Researcher: The target is an HEPN domain-containing protein from the Terrabacteria group, and this may be only one domain of it. Its sequence is: MNDRALYWLEVAEYDLETARAMLGTGRYLYVGFMCHQVIEKALKAAVANAGGDPPKSHRLRMLAELAGLYDRMDDQQHHFLDLLEPLNVEARYPGEKSRISSELGADRCQSIVRRTQEMQEWIKRTL
The binder is a 65-residue minibinder, and this version is the first template: DIEEILAGMTDDELDEAIQAILERRREWDDKADNDDFFRKHRGEIEEFQKRWRKLLKAIQRLIQQ

Predicted complex (target, then binder):
């Protein structure tokens, strides 16, 4: 595995740790954002490992397609990518922040963190 | 001392600091997406990574108190 792929995997691990800390302190908007970042970084690692340059895209399906992983995912994994996609919203967009905050409670965030770890581990096994 | 500064912050100020850290980090992540930049500036990228991790961990400790 090349150095750029290793770098992105390391960042993804840190982001998962951060997501868990945000969950533990009840900062659920940041849980959603960090979980999106975990999968984005893991997919960027897969793109880099295949010898490509990851685009500056934050779109998870596009990264999964570029990594050659999207067609290998099942329907539940595709649905989870769709679930994570809108969570890539920074707090400076009040309308989206309010909408996302109303959708993210403790139980939902616990489920999202668990599913994020599962998908991250699945991606890592392809490398 | 960054920990003294953080200890004097309200919860709202700490949330703003978290948001600012994550925004700054996104800027560096975009730079690291370019292979040429990564190869030439890997040390700077990794030093930034260490710094924001330390800062975020300091914030987490204050929140858990």
């Amino acid at each position: 595995m090349n150095d750029r792929a290793l770098y992105w995997l390391e960042v993804a691990e840190y982001d998962l740790e951060t997501a868990r800390a945000m969950l533990g302190t009840g900062r659920y908007l940041y849980v959603g954002f960090m979980c999106h970042q975990v999968i984005e970084k893991a997919l960027k690692a897969a793109v880099a490992n295949a010898g490509g340059d990851p685009p500056k895209s934050h779109r998870l399906r596009m990264l999964a397609e570029l990594a050659g992983l999207y067609d290998r995912m099942d329907d539940q994994q595709h649905h989870f990518l769709d679930l994570l996609e809108p969570l890539n919203v920074e707090a400076r967009y009040p309308g989206e922040k309010s909408r996302i905050s109303s959708e993210l409670g403790a139980d939902r965030c616990q489920s999202i963190v668990r599913r994020t770890q599962e998908m991250q581990e699945w991606i890592k096994r392809t490398l | 001392d960054i920990e003294e500064i953080l200890a004097g912050m309200t919860d709202d100020e700490l949330d703003e600091a978290i948001q600012a850290i994550l925004e700054r980090r996104r800027e560096w992540d975009d730079k690291a997406d370019n292979d040429d930049f990564f190869r030439k500036h890997r040390g700077e990228i990794e030093e930034f990574q260490k710094r924001w991790r330390k800062l975020l961990k300091a914030i987490q400790r204050l929140i858990q108190q």
How does it sit?

Modeller: Its second and third helices lie against the target, mostly on helices. Along binder helix 2, D15, R25, D29 and D33 form salt bridges with target R27, D15, K41 and K44, while I18 and L22 cover target Y30. Along helix 3, F38 and I45 meet target Y7, D35 pairs with target R4, and R53 sits on target Y14. All of this is modelled: the structures and the direction of every change in binding come from computation, and no experiment has checked them.

Researcher: The first candidate carries three replacements in helix 2: R26I, A32V and D33G. How does it fare?

Modeller: It underperforms the template in silico, so the template stays. Binder R26 had hydrogen bonds to target H58 and N88; I26 rests on target F33 instead. V32 keeps Y7 but loses W8, and G33 keeps only its backbone hydrogen bond to target R4. One likely factor is that isoleucine cannot replace arginine's polar contacts, though the three changes are not separated.

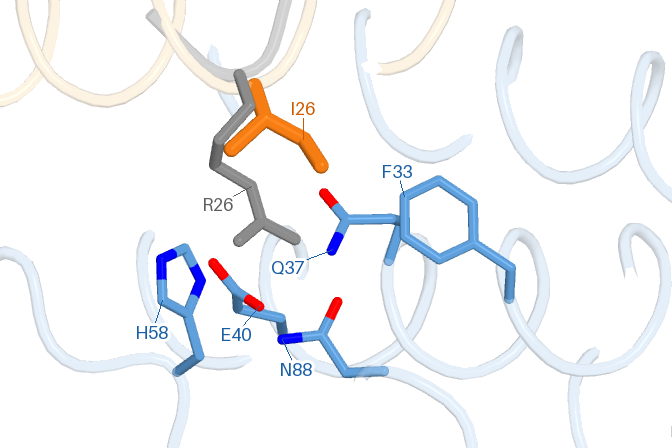
R26I in close-up, old side chain gray and new one orange, with target F33, Q37, E40, H58 and N88 in blue. Each close-up shows one of several predicted models, with close polar atoms joined by dashes; the text counts only contacts that most of the models share.

Researcher: Next, D29L in helix 2 together with D35K at the start of helix 3?

Modeller: This pair is disfavored by the calculation, and neither replacement is kept. Binder D29 loses its salt bridge with target K41, and L29 lies on target Y7 and W8. D35 had paired with target R4; K35 still touches R4, but now as one positive charge beside another. That repulsion may contribute, but the pair cannot say which replacement matters more.

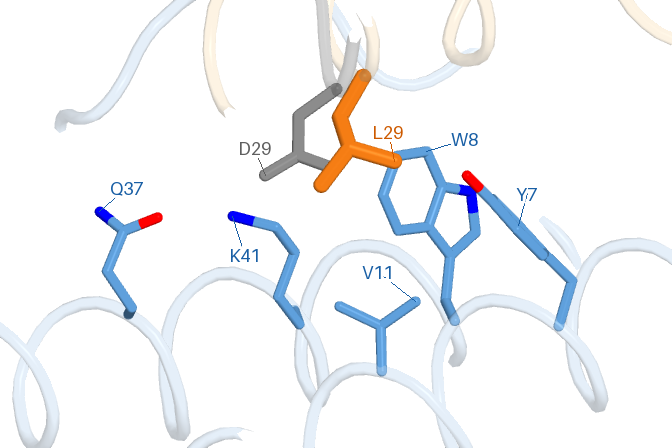
D29L in close-up, with target Y7, W8, V11, Q37 and K41.

Researcher: The next candidate combines Q19E and R25K in helix 2 with I45L in helix 3. What is predicted?

Modeller: It comes out ahead in the prediction, and all three replacements enter the template. Q19 made little contact, whereas E19 hydrogen-bonds to target Y30 and rests against it. K25 preserves the salt bridge with target D15, and L45 stays on target Y7. The new contact at E19 is a plausible contributor, but the gain belongs to the trio. R53 gives up its hydrogen bond to target Y14 yet stays in contact with it.

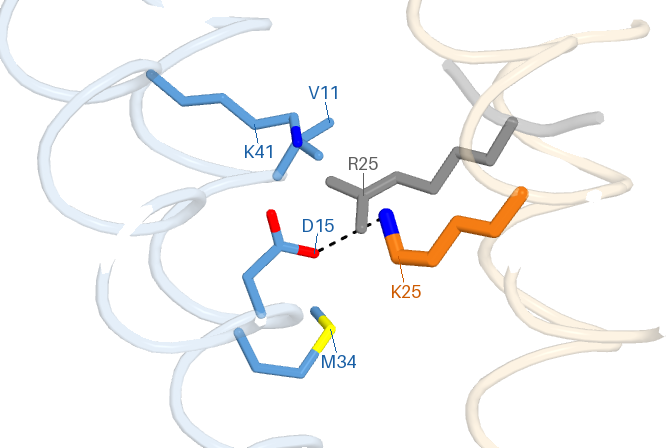
R25K in close-up, with target V11, D15, M34 and K41.

Researcher: On that template, W52I and R53L, neighbors in helix 3?

Modeller: The pair is predicted to bind more tightly, and both replacements carry forward. W52 had a hydrogen bond to target T18, and I52 has no steady contact. R53 was on target Y14 and in a salt bridge with target E17; L53 lies against both residues without the charge pairing. Binder K57 now makes a salt bridge with E17. Leucine's nonpolar surface probably suits the Y14 ring, though the two replacements were only tested together.

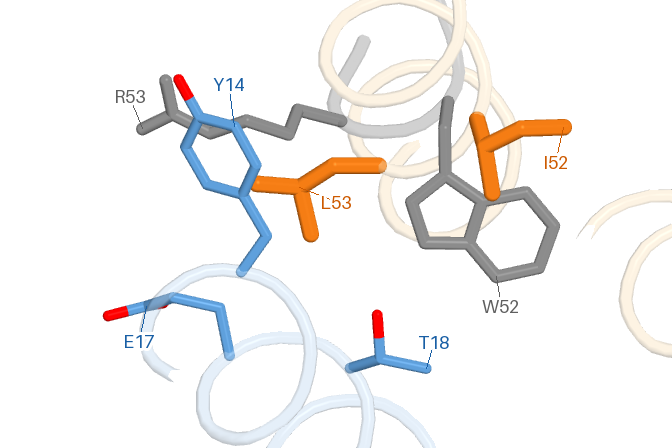
R53L and W52I in close-up, with target Y14, E17 and T18.

Researcher: Now three replacements in helix 2: K25Y, R26N and D33W?

Modeller: The candidate is predicted to be strongly deleterious, and the template is unchanged. In the template, K25 pairs with target D15, R26 with target E90 and D33 with target K44. The model cannot place the new version reliably, so there are no new contacts to interpret. Removing three charged side chains at once may be part of the problem, but no single one can be blamed.

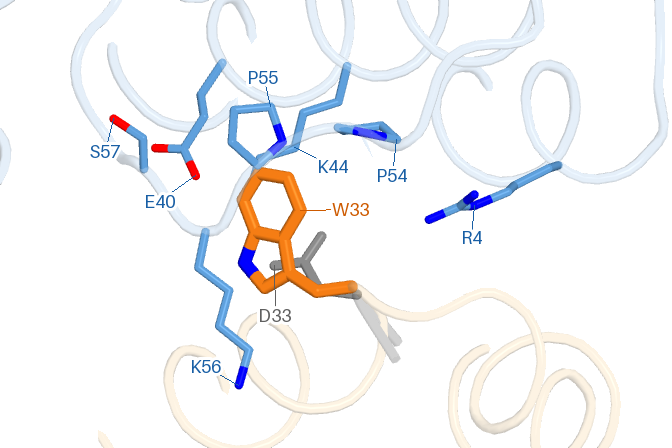
D33W in close-up, with target R4, E40, K44, P54, P55, K56 and S57.

Researcher: What about D33S in helix 2 with L45A in helix 3?

Modeller: It falls behind the template in the prediction, and neither replacement is kept. S33 retains the backbone hydrogen bond to target R4 and exchanges its salt bridge with target K44 for a hydrogen bond. A45 still touches target Y7, but nearby Q49 loses its hydrogen bond to that tyrosine. Alanine offers Y7 less nonpolar surface than leucine, which may count here, though the pair leaves the cause open.

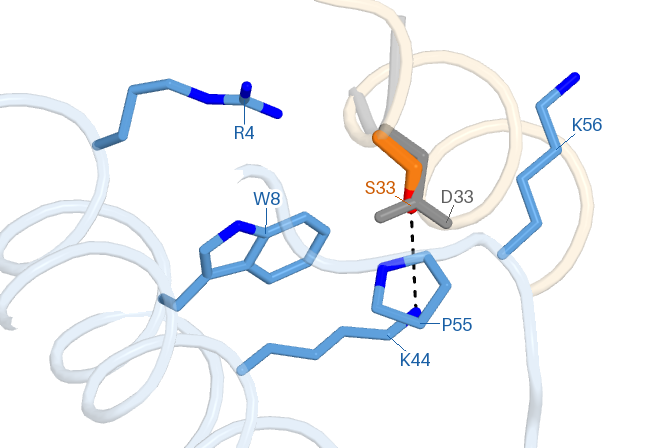
D33S in close-up, with target R4, W8, K44, P55 and K56.

Researcher: And D29L by itself, on the current template?

Modeller: The calculation puts it far behind, so D29 stays. Because this is a single replacement, the loss can be assigned to it. D29 has a salt bridge with target K41, despite lying near the like charge of target D15. L29 touches target V11 and K41 but cannot pair with the lysine's charge, which is the likeliest reason for the drop.

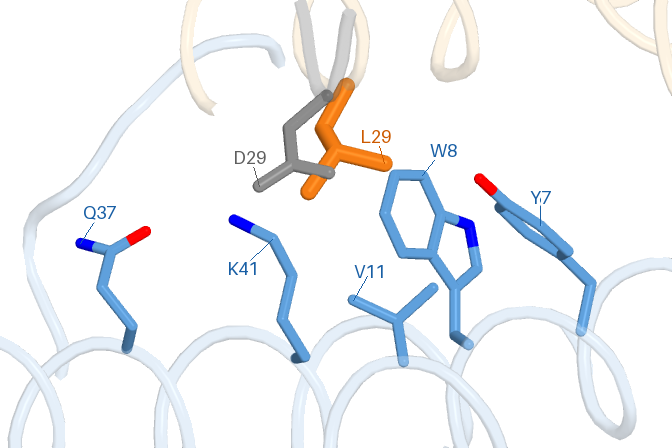
D29L in close-up on the newer template, with target Y7, W8, V11, Q37 and K41.

Researcher: The next candidate has A32L and D33G in helix 2, plus F38L in helix 3. Where does it land?

Modeller: Much lower: it is predicted to bind far more weakly, and the template stands. L32 reaches more of the target, adding V11 and K41 to Y7 and W8, but loses the backbone hydrogen bond to target R4. G33 keeps its own backbone bond to R4 and drops the salt bridge with target K44. F38 had covered target D3, R4 and Y7, while L38 touches only Y7. Leucine's smaller, non-aromatic side chain may explain that shrinkage, but the loss is shared among three replacements.

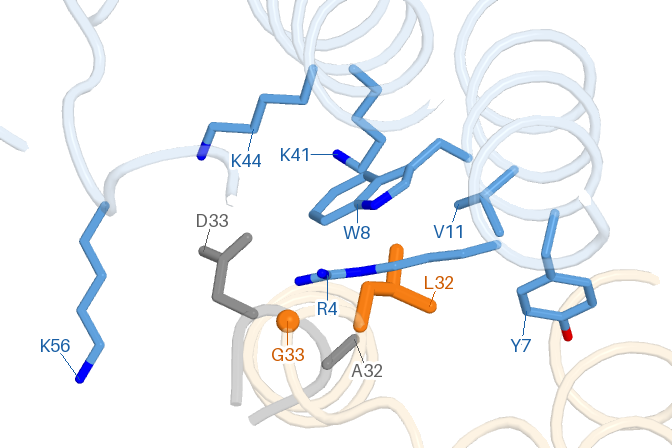
A32L and D33G in close-up, with target R4, Y7, W8, V11, K41, K44 and K56.

Researcher: K25P in helix 2 and L53M in helix 3?

Modeller: This candidate underperforms badly in silico, and both positions stay as they were. K25 had its salt bridge with target D15, and L53 its contact with target Y14 and E17. The new complex is not modelled with confidence, so its contacts cannot be read. Proline generally fits poorly inside a helix, which makes K25P a reasonable suspect, but L53M was not tested separately.

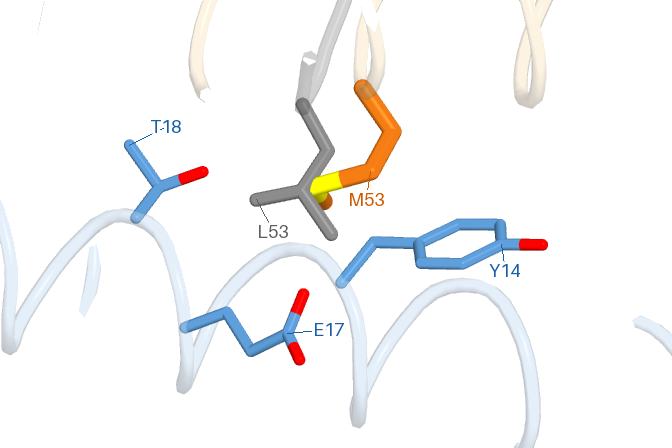
L53M in close-up, with target Y14, E17 and T18.

Researcher: Then E19Q and L22W, both in helix 2?

Modeller: The pair is predicted to be deleterious, so E19 and L22 remain. E19 has a hydrogen bond to target Y30 and a salt bridge with target K97. Q19 keeps the first and loses the second, perhaps because it has no charge to offer the lysine. W22 moves from target Y30 to F33 and M34. Which replacement costs more is unresolved.

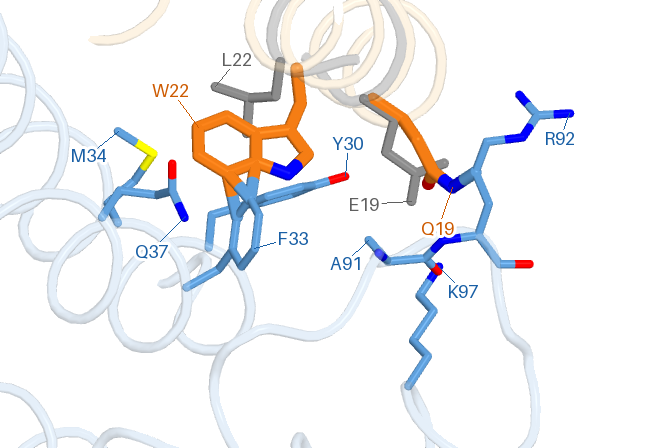
L22W and E19Q in close-up, with target Y30, F33, M34, Q37, A91, R92 and K97.

Researcher: Q49H alone, in helix 3?

Modeller: Predicted to be neutral, so the template keeps Q49. Both side chains hydrogen-bond to target Y7 and touch V11 and Y14. H49 also lies against Y7, while neighboring E46 loses its contact there. Histidine, like glutamine, is polar and can hydrogen-bond, which fits the small effect.

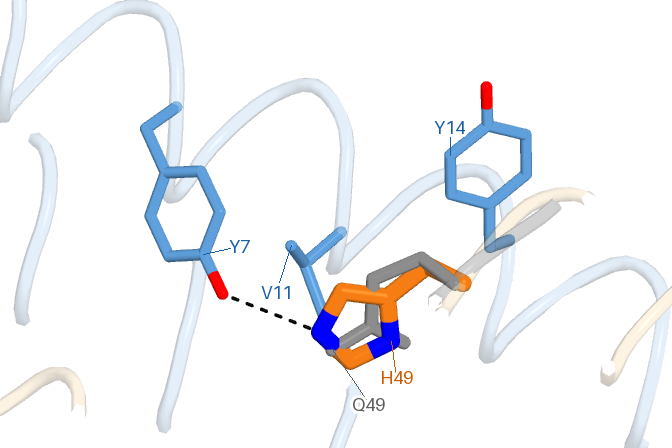
Q49H in close-up, with target Y7, V11 and Y14.

Researcher: K25N with D33E, again in helix 2?

Modeller: The calculation strongly disfavors it, and neither replacement is kept. N25 makes little contact where K25 had paired with target D15; asparagine has no charge for that partner, a likely weakness. E33 keeps all of D33's contacts, including the salt bridge with target K44, but comes near the like charge of target E40. That points more toward position 25, without proving it.

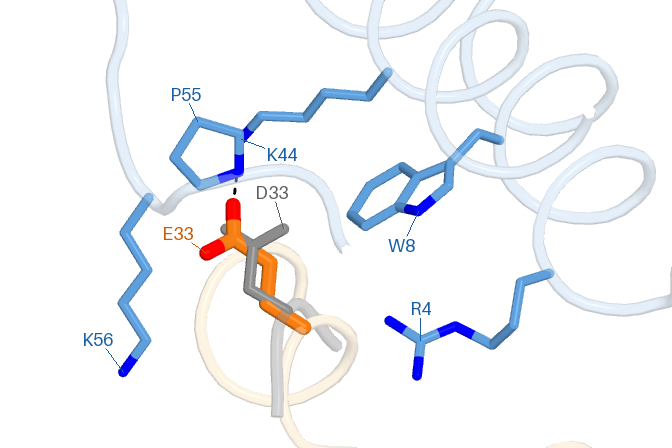
D33E in close-up, with target R4, W8, K44, P55 and K56.

Researcher: L45M alone, in helix 3?

Modeller: It ranks level with the template, which therefore keeps L45. Both side chains rest on target Y7. Methionine is also nonpolar and of similar size, so the near tie is unsurprising.

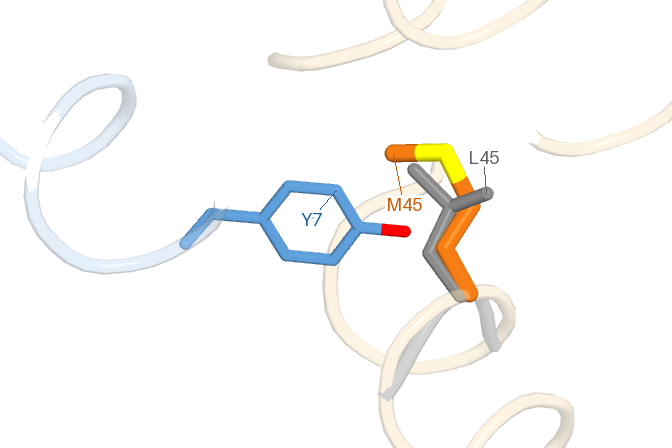
L45M in close-up, with target Y7.

Researcher: K50E alone, which reverses a charge in helix 3?

Modeller: No real difference is predicted, and K50 stays. K50 lies against target Y14, and E50 hardly reaches it. K50 has no charged partner on the target, which may be why reversing its charge matters so little.

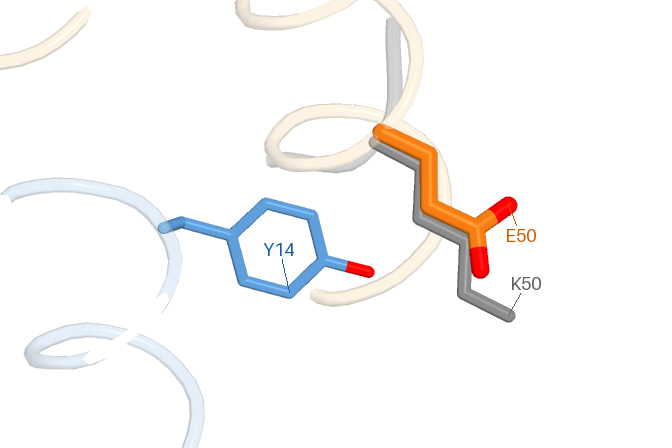
K50E in close-up, with target Y14.

Researcher: D33A alone, in helix 2?

Modeller: It is predicted to be neutral, and the template keeps D33. A33 loses the salt bridge with target K44 and the contacts with W8 and K56, but retains the backbone hydrogen bond to target R4. The lost contacts would suggest a penalty, so they do not explain the tie. The side chain's contacts appear to add little here.

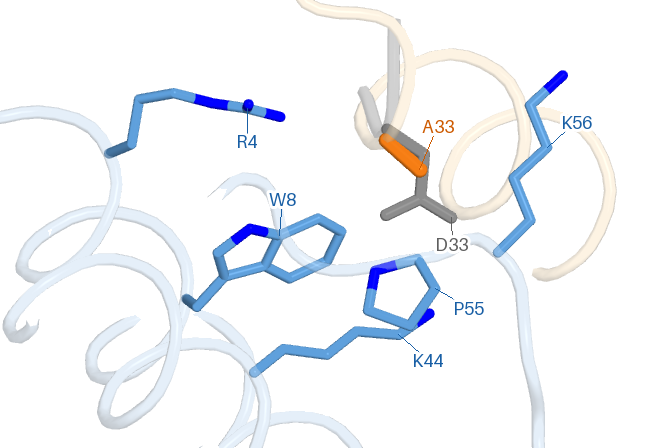
D33A in close-up, with target R4, W8, K44, P55 and K56.

Researcher: And A58M alone, in helix 3?

Modeller: This one outperforms the template in silico, and M58 is carried forward. Neither A58 nor M58 has a steady contact with the target, so the interface does not explain the gain. The larger nonpolar side chain might act within the binder, but nothing here shows that.

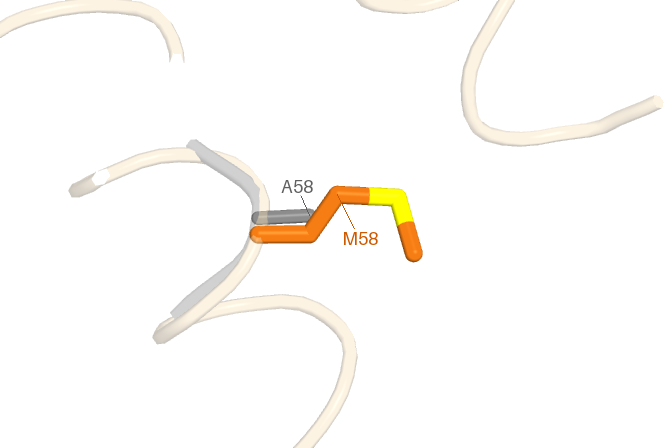
A58M in close-up, with no target residue near enough to be drawn.

Researcher: Which design is the overall best?

Modeller: The template with M58, which also carries E19, K25, L45, I52 and L53. It is predicted to bind far more tightly than the starting design. Its sequence is: DIEEILAGMTDDELDEAIEAILERKREWDDKADNDDFFRKHRGELEEFQKRILKLLKMIQRLIQQ

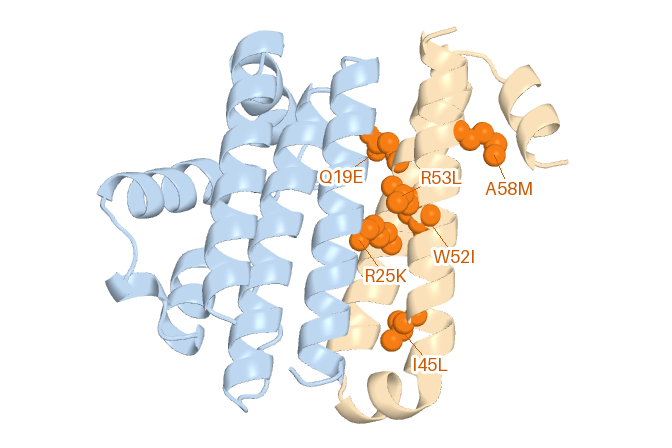
The whole final complex, target pale blue and binder pale orange, with side chains that differ from the start as orange spheres.

Researcher: So what does this target want from a binder?

Modeller: The predictions favor two helices with charges matched to the target. In helix 2, position 29 needs an acid for target K41; leucine fails there even alone. Position 25 seems to want a positive charge for target D15, since tyrosine, proline and asparagine all appear in heavily losing candidates, though never alone. With similar doubt, E19 suits target Y30 and K97, R26 suits E90, and D35 suits R4.

Nonpolar side chains belong opposite the tyrosines: I18 and L22 at target Y30, F38 and L45 at Y7, L53 at Y14. Position 45 accepts leucine or methionine, while alanine appears only in a losing pair. A32 is best left small, as valine and leucine occur only in losing groups.

Positions 33, 49 and 50 are more forgiving, each having tolerated a single replacement. What to avoid is removing a paired charge, above all at 29, or putting proline into helix 2. M58 is a reminder that a predicted gain can arise away from the interface.